The target is 5-carboxymethyl-2-hydroxymuconate Delta-isomerase from Xanthomonadaceae: MPHLILHHTANLTGFDPDAALAVANRALVDSGQFEAIAIKSRALVLDRYRVGDADAGQAFVHATLKILPGRSETLRAALGRLVHDALAPCLPSLDLHCQLCVEVVELQAATYTKSTHAPRVVPETRS

The starting design is a 63-residue minibinder: NEEERLSLEELAERILEYMERHGGKAREYVVLLRLYARNPAEPSEEDKAVVRRLFREVERREQ

Predicted complex (target, then binder):
């Protein structure tokens, strides 16, 4: 059910978004909060970005975890901290100021639609 | 045991409140979040021990 969306600035040389997604997804699986196969994560490189009035030397990673409603604010905060602390070791050691930001957002159940489409299997002739 | 599970959830809530103020580690959040899983099985003995240990640390640090 959950969606993890990771945006990162292009100047994070050495950042491995595939590894970061794997680490974050593992933490989410281990939390027991979600069915493993339902966790869908992606990463997007930001070629155009700005941090305040800085000319250079600034980077960020922003993660959004989208979930269905029903969890308390305490549990949502715990999920956000889990994702943050799983991602923090993935940040490269660079001469940059990097901000790691994580938010948890509830979807409205009535406006979220999902269907599962199994692989197409050519039917065998049955005797 | 239902009484034991409710007691663990009370401890977990206290630990989460402490960690909200002082931070925590990803592994600690994983264990605590398992207690609130949507279809909770009986917590493992390992998870129970972690929760009780974390609570003792919280009590010690708040003295």
């Amino acid at each position: 059910m959950p969606h993890l969306i990771l945006h990162h600035t292009a100047n994070l040389t050495g950042f491995d978004p595939d590894a970061a997604l794997a680490v974050a997804n593992r933490a989410l699986v281990d939390s027991g909060q979600f069915e493993a196969i339902a966790i869908k994560s992606r990463a997007l490189v930001l070629d155009r970005y700005r941090v305040g009035d800085a000319d250079a030397g600034q980077a960020f990673v922003h993660a959004t975890l989208k979930i269905l409603p029903g969890r308390s604010e305490t549990l949502r905060a715990a999920l956000g901290r889990l994702v943050h602390d799983a991602l923090a070791p993935c940040l490269p050691s660079l001469d940059l100021h990097c901000q790691l930001c994580v938010e948890v957002v509830e979807l409205q159940a009535a406006t979220y639609t999902k269907s599962t489409h199994a692989p197409r299997v050519v039917p065998e002739t049955r005797s | 045991n239902e009484e034991e599970r409710l007691s663990l959830e009370e401890l977990a809530e206290r630990i989460l409140e402490y960690m909200e103020r002082h931070g925590g580690k990803a592994r600690e959040y994983v264990v605590l979040l398992r207690l609130y899983a949507r279809n909770p099985a009986e917590p493992s003995e390992e998870d129970k021990a972690v929760v009780r240990r974390l609570f003792r640390e919280v009590e010690r640090r708040e003295q």

The site on the target spans helical Ala27, Asp30 and Ser31, loop residues Gly32, Gln33 and Ser72, and a helical stretch from Thr74 to Ala86. That stretch offers nonpolar Leu75, Ala77, Ala78, Leu79 and Leu82 alongside charged Arg81 and Asp85.

Every structure and binding outcome here comes from computation, not experiment. The starting design cannot be placed reliably on the target, so its contacts are unknown. Below, residues belong to the binder unless identified as the target's.

## Trial 1: positions 16, 26 and 33

Leu16 changes to Ala in helix 1, with Ala26 to Ser and Leu33 to Gly in helix 2. When these changes are modeled, the complex is destabilized. The binder remains unplaced, though losing two leucines plausibly removes useful nonpolar surface.

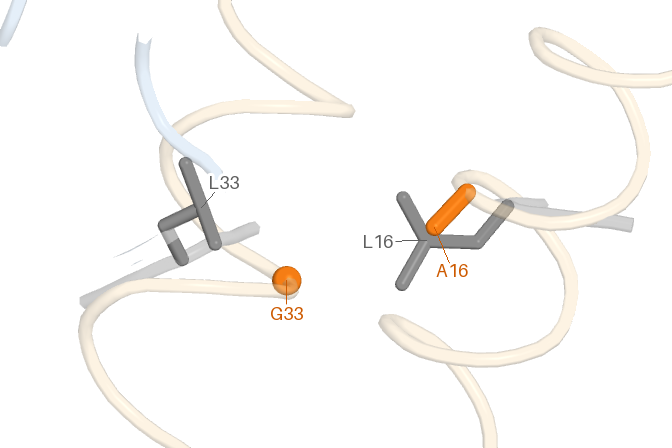
Leu33 to Gly and Leu16 to Ala, with the old binder overlaid; close-ups show old side chains in gray, new ones in orange and any nearby target residues in blue. Only one of the repeated predictions is pictured each time, with dashes for its possible hydrogen bonds; a bond that most other predictions lack is treated as absent in the text.

## Trial 2: positions 30 and 33

Val30 changes to Thr and Leu33 to Phe, about a turn apart in helix 2. Compared with the starting design, the pair produces looser predicted binding. No dependable binding mode emerges to show whether the hydroxyl or the ring is responsible.

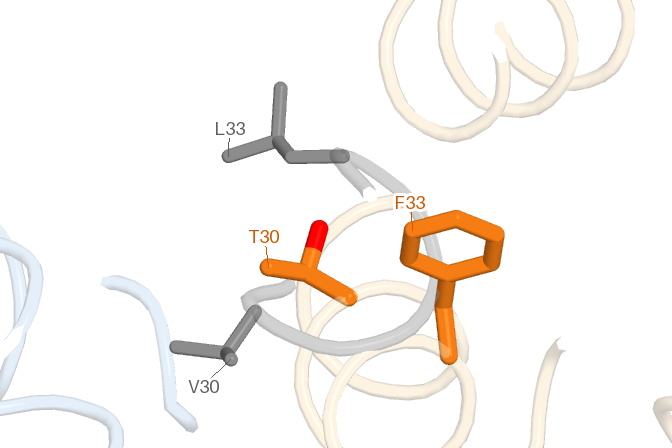
Leu33 to Phe and Val30 to Thr, with no target residue near enough to draw.

## Trial 3: positions 20, 33 and 36

Glu20 changes to Gln in helix 1, with Leu33 to Lys and Tyr36 to Phe in helix 2. The variant's predicted affinity decreases. It is more positively charged, but there are no trustworthy contacts to interpret.

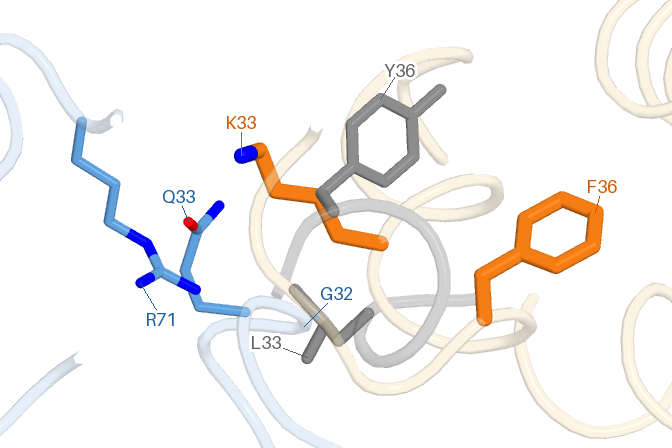
Leu33 to Lys and Tyr36 to Phe, with the target's Gly32, Gln33 and Arg71.

## Trial 4: positions 25 and 26

Lys25 changes to Arg in the loop before helix 2, and neighboring Ala26 to Gln. For predicted binding, the pair is essentially inconsequential and is not kept. Gln26 does rest against the target's Ala86, while Arg25 finds no lasting partner.

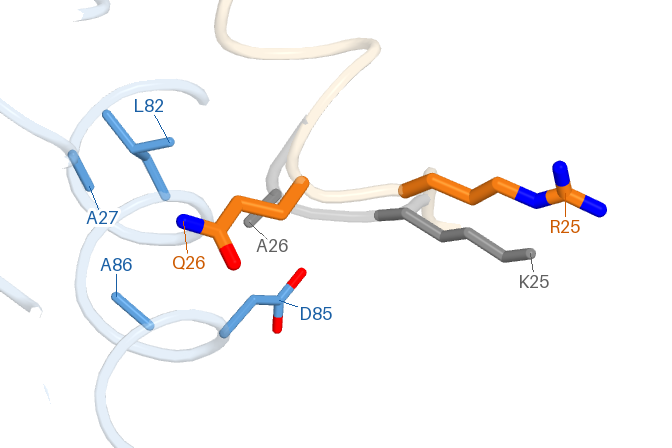
Ala26 to Gln and Lys25 to Arg, with the target's Ala27, Leu82, Asp85 and Ala86.

## Trial 5: positions 16, 23 and 27

Leu16 changes to His, loop residue Gly23 to Gln, and Arg27 to His in helix 2. Upon these changes, the complex is predicted to form less readily. The binder's position stays uncertain, leaving the cause open.

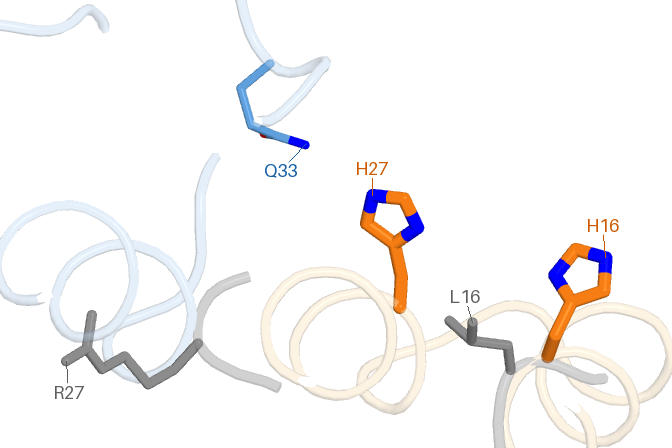
Leu16 to His and Arg27 to His, with the target's Gln33.

## Trial 6: positions 24 and 33

Loop residue Gly24 changes to Lys, and Leu33 to Trp. When both are modeled, the complex is destabilized and again has no settled arrangement. Lost loop flexibility or the bulky ring could be at fault.

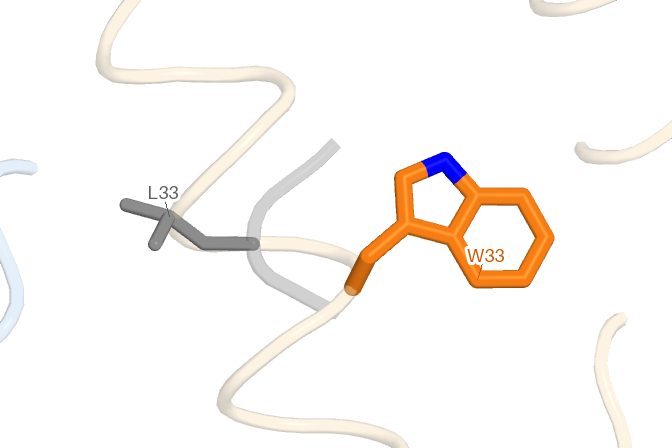
Leu33 to Trp, with no target residue close by.

## Trial 7: positions 16 and 30

Leu16 changes to Tyr and Val30 to Leu, enlarging a side chain on each helix. Against the starting design, still the best design so far, this produces looser predicted binding. The added bulk yields no reliable docking.

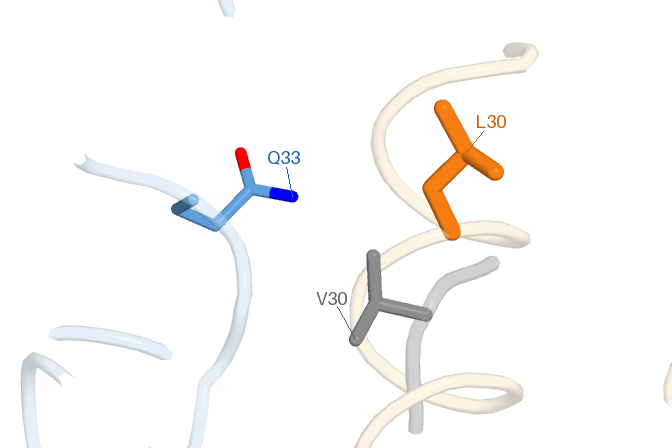
Val30 to Leu, with the target's Gln33.

## Trial 8: positions 20 and 26

Glu20 changes to Asp and Ala26 to Val, neither having a known contact beforehand. The variant's predicted affinity increases, and both changes carry forward.

The binder now has a defined position. Val26 packs against the target's Asp85 and Ala86, while Asp20 only grazes the target's Ala77 and Arg81. Valine's extra nonpolar surface may anchor the start of helix 2, although its effect is not isolated.

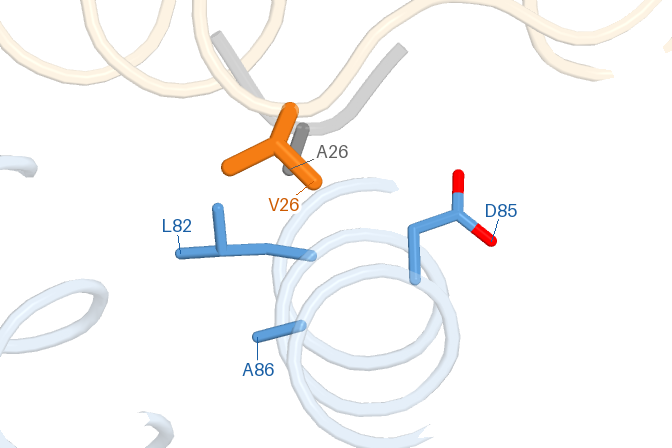
Ala26 to Val, with the target's Leu82, Asp85 and Ala86.

## Trial 9: positions 20 and 29

Asp20 changes to Ala and Tyr29 to Met. The aspartate brushes the target's Ala77 and Arg81, and the tyrosine, in helix 2, lies against the target's Ala78, Arg81 and Leu82. For predicted binding, the pair is very harmful. The defined placement disappears, perhaps because this design depends on the ring's broad contact.

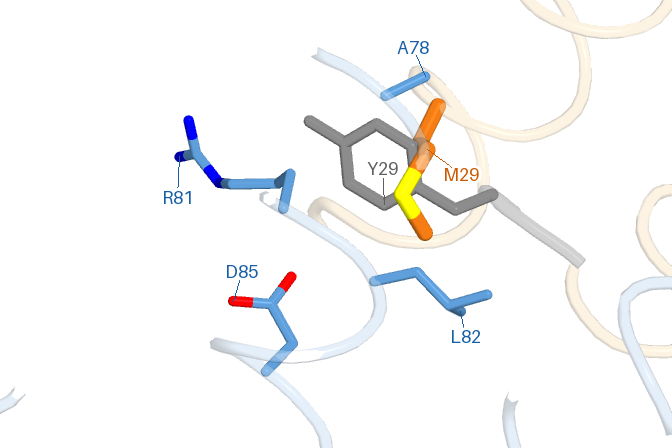
Tyr29 to Met, with the target's Ala78, Arg81, Leu82 and Asp85.

## Trial 10: positions 9 and 20

Glu9, in helix 1 with no steady target contact, changes to Gln. Asp20, at the edge of the target's Ala77 and Arg81, changes to Ala. Upon these changes, the complex is predicted to form much more readily, giving a new best design so far.

Gln9 stays clear of the target and Ala20 only skims its Arg81, so the contacts do not explain the gain. Removing two negative charges may help, as may alanine's preference for helices. The result also points to Met29 as the likelier problem in trial 9.

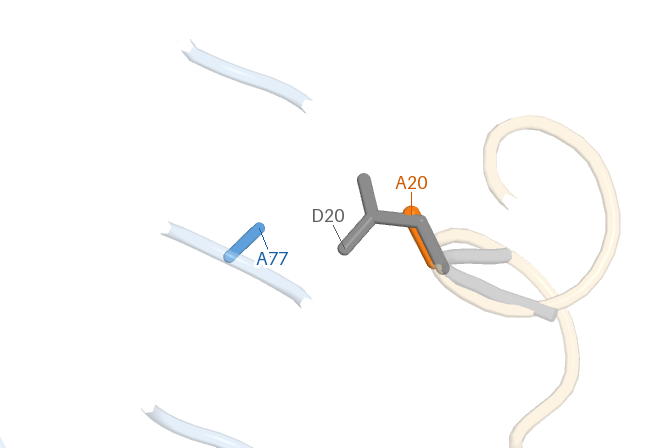
Asp20 to Ala, with the target's Ala77.

## Trial 11: positions 29 and 30

Tyr29 changes to Met and Val30 to Ala. The tyrosine covers the target's Ala78, Arg81 and Leu82, and the valine meets the target's Asp30. When the pair is modeled, the complex is strongly destabilized and loses its defined arrangement. Trimming adjacent contacts may leave too little packing in this version of helix 2.

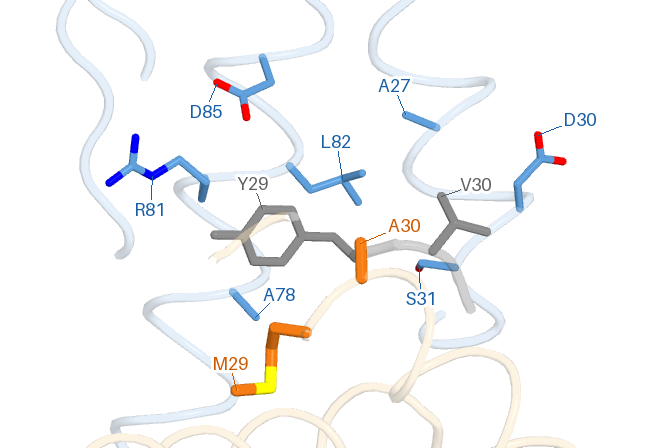
Tyr29 to Met and Val30 to Ala, with target residues including Asp30, Ala78, Arg81 and Leu82.

## Trial 12: positions 8, 28 and 29

Leu8 and Glu28, neither in steady contact with the target, each change to Asp. Tyr29, against the target's Ala78, Arg81 and Leu82, changes to Met. Compared with the best design so far, this produces much looser predicted binding.

Met29 keeps the target's Arg81 and Leu82, Leu16 takes over its Ala78, and Ala37 leaves its Gly32. These modest shifts hardly explain the drop. The aspartates, which favor helices poorly, may contribute.

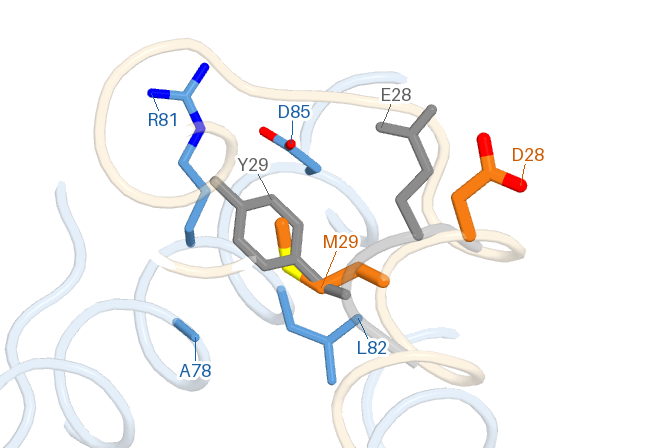
Tyr29 to Met and Glu28 to Asp, with the target's Ala78, Arg81, Leu82 and Asp85.

## Trial 13: positions 17, 23 and 36

Glu17 changes to Asn, Gly23 to Trp and Tyr36 to Leu. The first two lightly touch the target's Thr74 and Arg81, respectively. Tyr36 packs against the target's Leu75 and makes a backbone hydrogen bond with its Gln33.

The variant's predicted affinity decreases sharply, and its placement becomes uncertain. Tryptophan might distort the loop, but no change is tested alone.

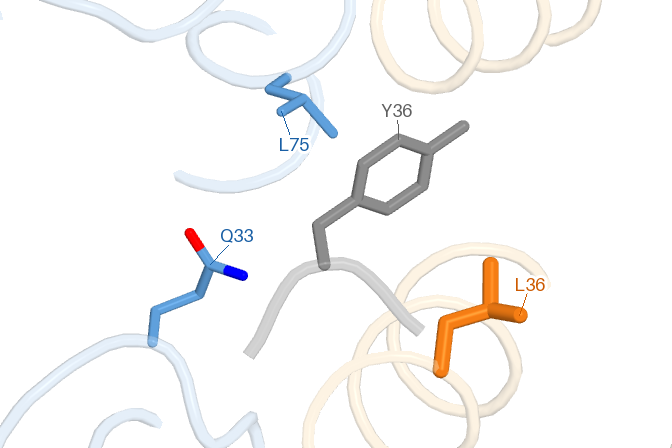
Tyr36 to Leu, with the target's Gln33 and Leu75.

## Trial 14: positions 26, 33 and 37

Val26 changes to Ile, Leu33 to Lys and loop residue Ala37 to His. Val26 touches the target's Asp85, and Ala37 its Gly32. Leu33 nestles among the target's Ser31, Gln33, Ala78 and Leu79, with a backbone hydrogen bond to that glutamine.

For predicted binding, the combination is very harmful, leaving no credible docking. Burying lysine's charge in a partly nonpolar hollow is a likely cost.

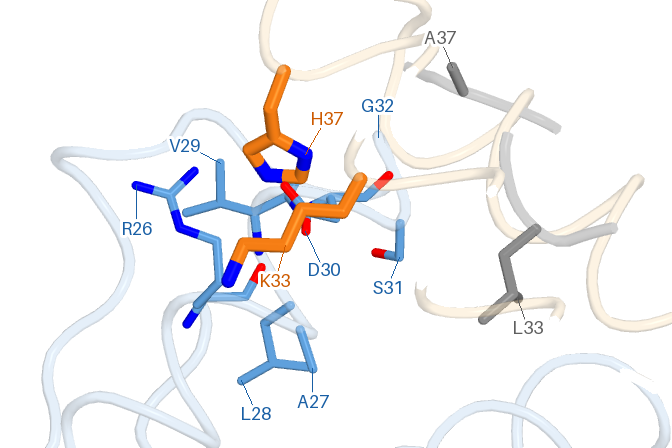
Leu33 to Lys and Ala37 to His, with the target's Arg26 through Gly32.

## Trial 15: positions 31 and 37

Val31, in helix 2 without a steady target contact, changes to Ile. Ala37, against the target's Gly32, changes to Ser. Upon these changes, the complex is predicted to form far less readily.

Ile31 makes no lasting contact and Ser37 keeps its partner, but the binder shifts. Leu16, Val26 and Val30 lose the target's Thr74, Asp85 and Asp30, respectively, which probably accounts for the decline.

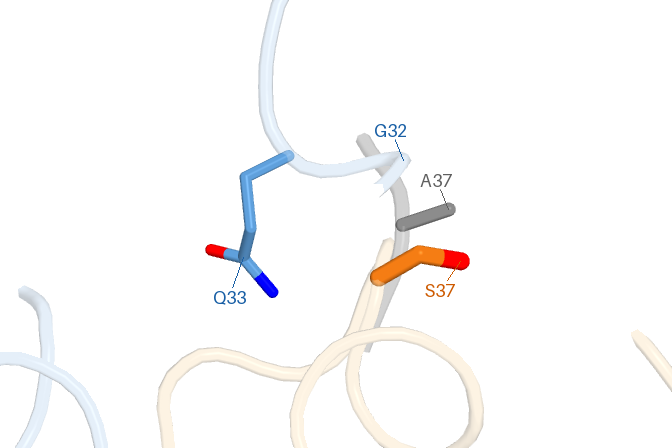
Ala37 to Ser, with the target's Gly32 and Gln33.

## Trial 16: positions 33 and 38

Leu33 changes to Phe in its hollow by the target's Ser31, Gln33, Ala78 and Leu79. Loop residue Arg38, which forms a salt bridge with the target's Glu35, changes to Met. When these are modeled, the complex is greatly destabilized and cannot be placed reliably. The ring may crowd the hollow, and methionine cannot keep the charge pair.

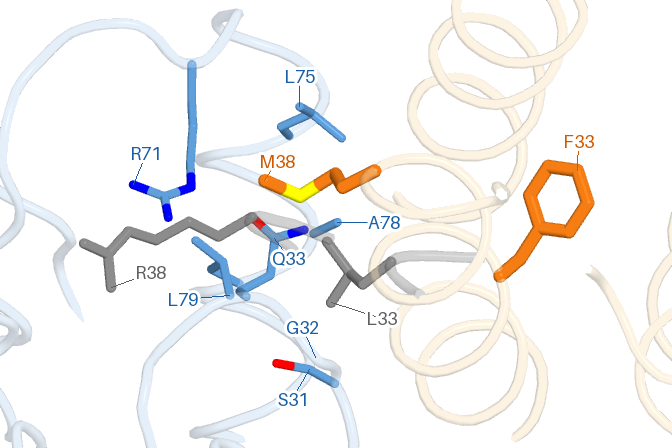
Leu33 to Phe and Arg38 to Met, with target residues including Ser31, Gln33, Ala78 and Leu79.

## Trial 17: positions 17, 33 and 34

Glu17, grazing the target's Thr74, changes to His, and Leu33 changes to Ser in the same hollow as before. Arg34 changes to Tyr. The arginine hydrogen-bonds to the backbone of the target's Asp30 and meets its Ser31 through packing and a bond between backbones.

Relative to the best design so far, these produce far looser predicted binding, with no settled position. Serine probably underfills the hollow, while tyrosine may miss arginine's side-chain bond.

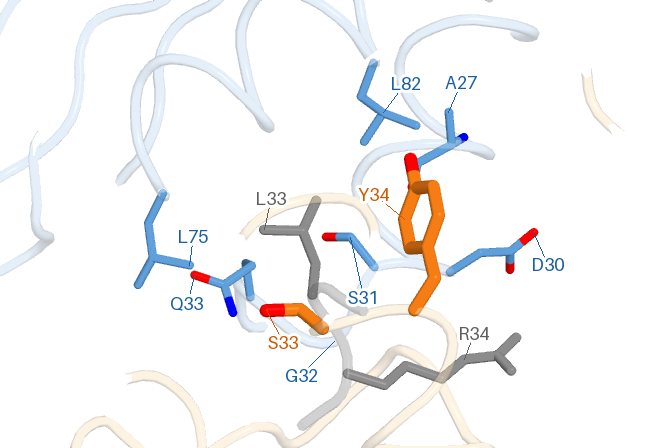
Leu33 to Ser and Arg34 to Tyr, with target residues including Asp30, Ser31 and Gln33.

## Trial 18: positions 29, 33 and 36

Tyr29 changes to Leu, Leu33 to Trp and Tyr36 to Gln. The original residues line one face of helix 2, together touching the target's Ser31, Gln33, Leu75, Ala78, Leu79, Arg81 and Leu82. The variant's predicted affinity decreases greatly, and its docking is unresolved. Tryptophan may be too large, and glutamine too polar for the target's Leu75.

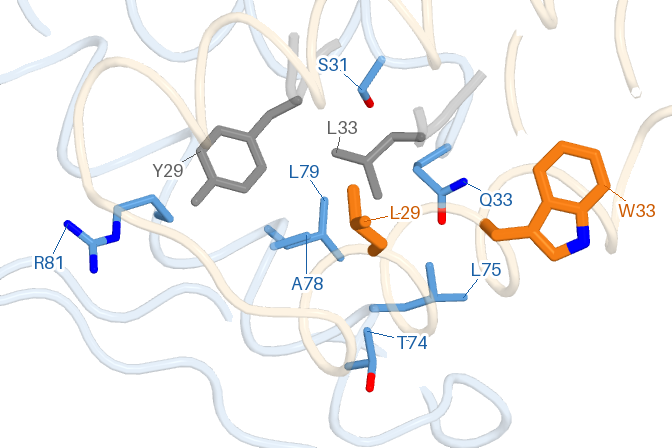
Leu33 to Trp and Tyr29 to Leu, with target residues including Gln33, Ala78, Leu79 and Arg81.

## Trial 19: positions 29, 30 and 36

Tyr29 changes to Met, Val30 to Ala and Tyr36 to Leu. Beforehand, Tyr29 contacts the target's Ala78, Arg81 and Leu82, Val30 its Asp30, and Tyr36 its Gln33 and Leu75. For predicted binding, the combination is beneficial, and it is kept.

Met29 lies along the target's Arg81, Leu82 and Asp85. Ala30 keeps the target's Asp30, and Leu36 keeps its Leu75 without the hydrogen bond. Leu16 moves from the target's Thr74 to its Ala78, and Glu17 now packs against and hydrogen-bonds to that threonine. Leu33 loses the target's Ala78, and Ala37 its Gly32.

Only Leu36 distinguishes this variant from trial 11, so it rescues Met29 and Ala30, although it brings no such gain in trial 13. Shrinking all three side chains may let the helices settle differently against the target.

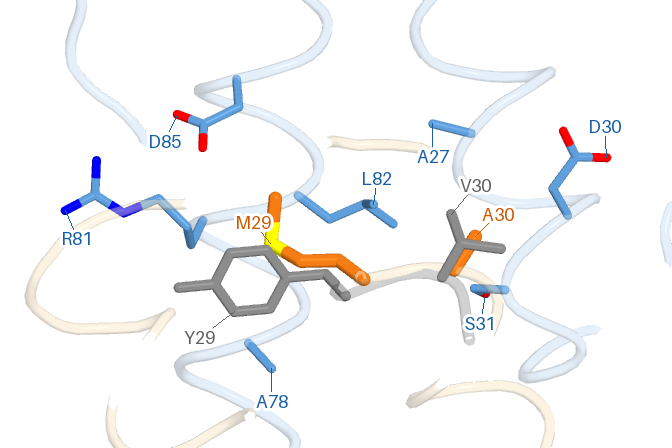
Tyr29 to Met and Val30 to Ala, with target residues including Asp30, Arg81, Leu82 and Asp85.

## What the predictions favor

The best design overall comes from trial 19: NEEERLSLQELAERILEYMARHGGKVREMAVLLRLLARNPAEPSEEDKAVVRRLFREVERREQ

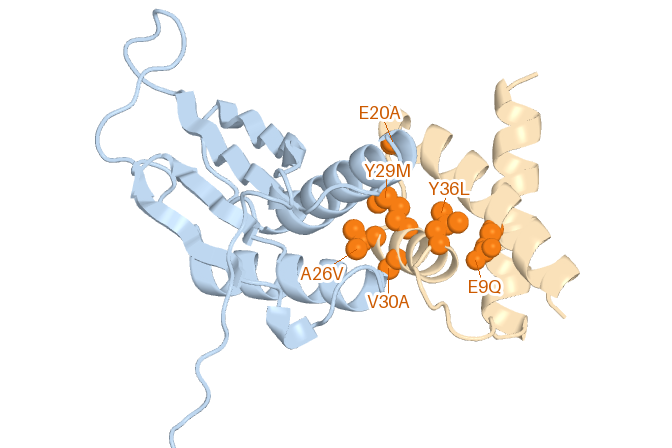
The whole final complex, with the target pale blue, the binder pale orange and side chains that differ from the start as orange spheres.

This design carries Gln9, Ala20, Val26, Met29, Ala30 and Leu36. Its predicted binding is far better than the start's, and its interface is modeled with confidence.

The predictions favor small to medium nonpolar side chains along helix 2. Val26 meets the target's Asp85 and Ala86, Met29 its Arg81, Leu82 and Asp85, Ala30 its Asp30, and Leu36 its Leu75. Leu33 sits centrally among the target's Ser31, Gln33, Leu79 and Leu82. On helix 1, Leu16 and Ala20 cover the target's Ala78 and Ala77.

Polar contacts frame this packing. Glu17 hydrogen-bonds to the target's Thr74, and Arg34 to the backbone at its Asp30 and Ser31. The backbone of residues 19 to 21 bonds to the target's Arg81, and that of Gly24 to its Asp85.

The predictions argue against replacing Leu33 or Leu16 or enlarging the loop glycines, though every such variant also carries other changes. They favor treating positions 29, 30 and 36 as a set, since Met29 fares well only in the company of both Ala30 and Leu36.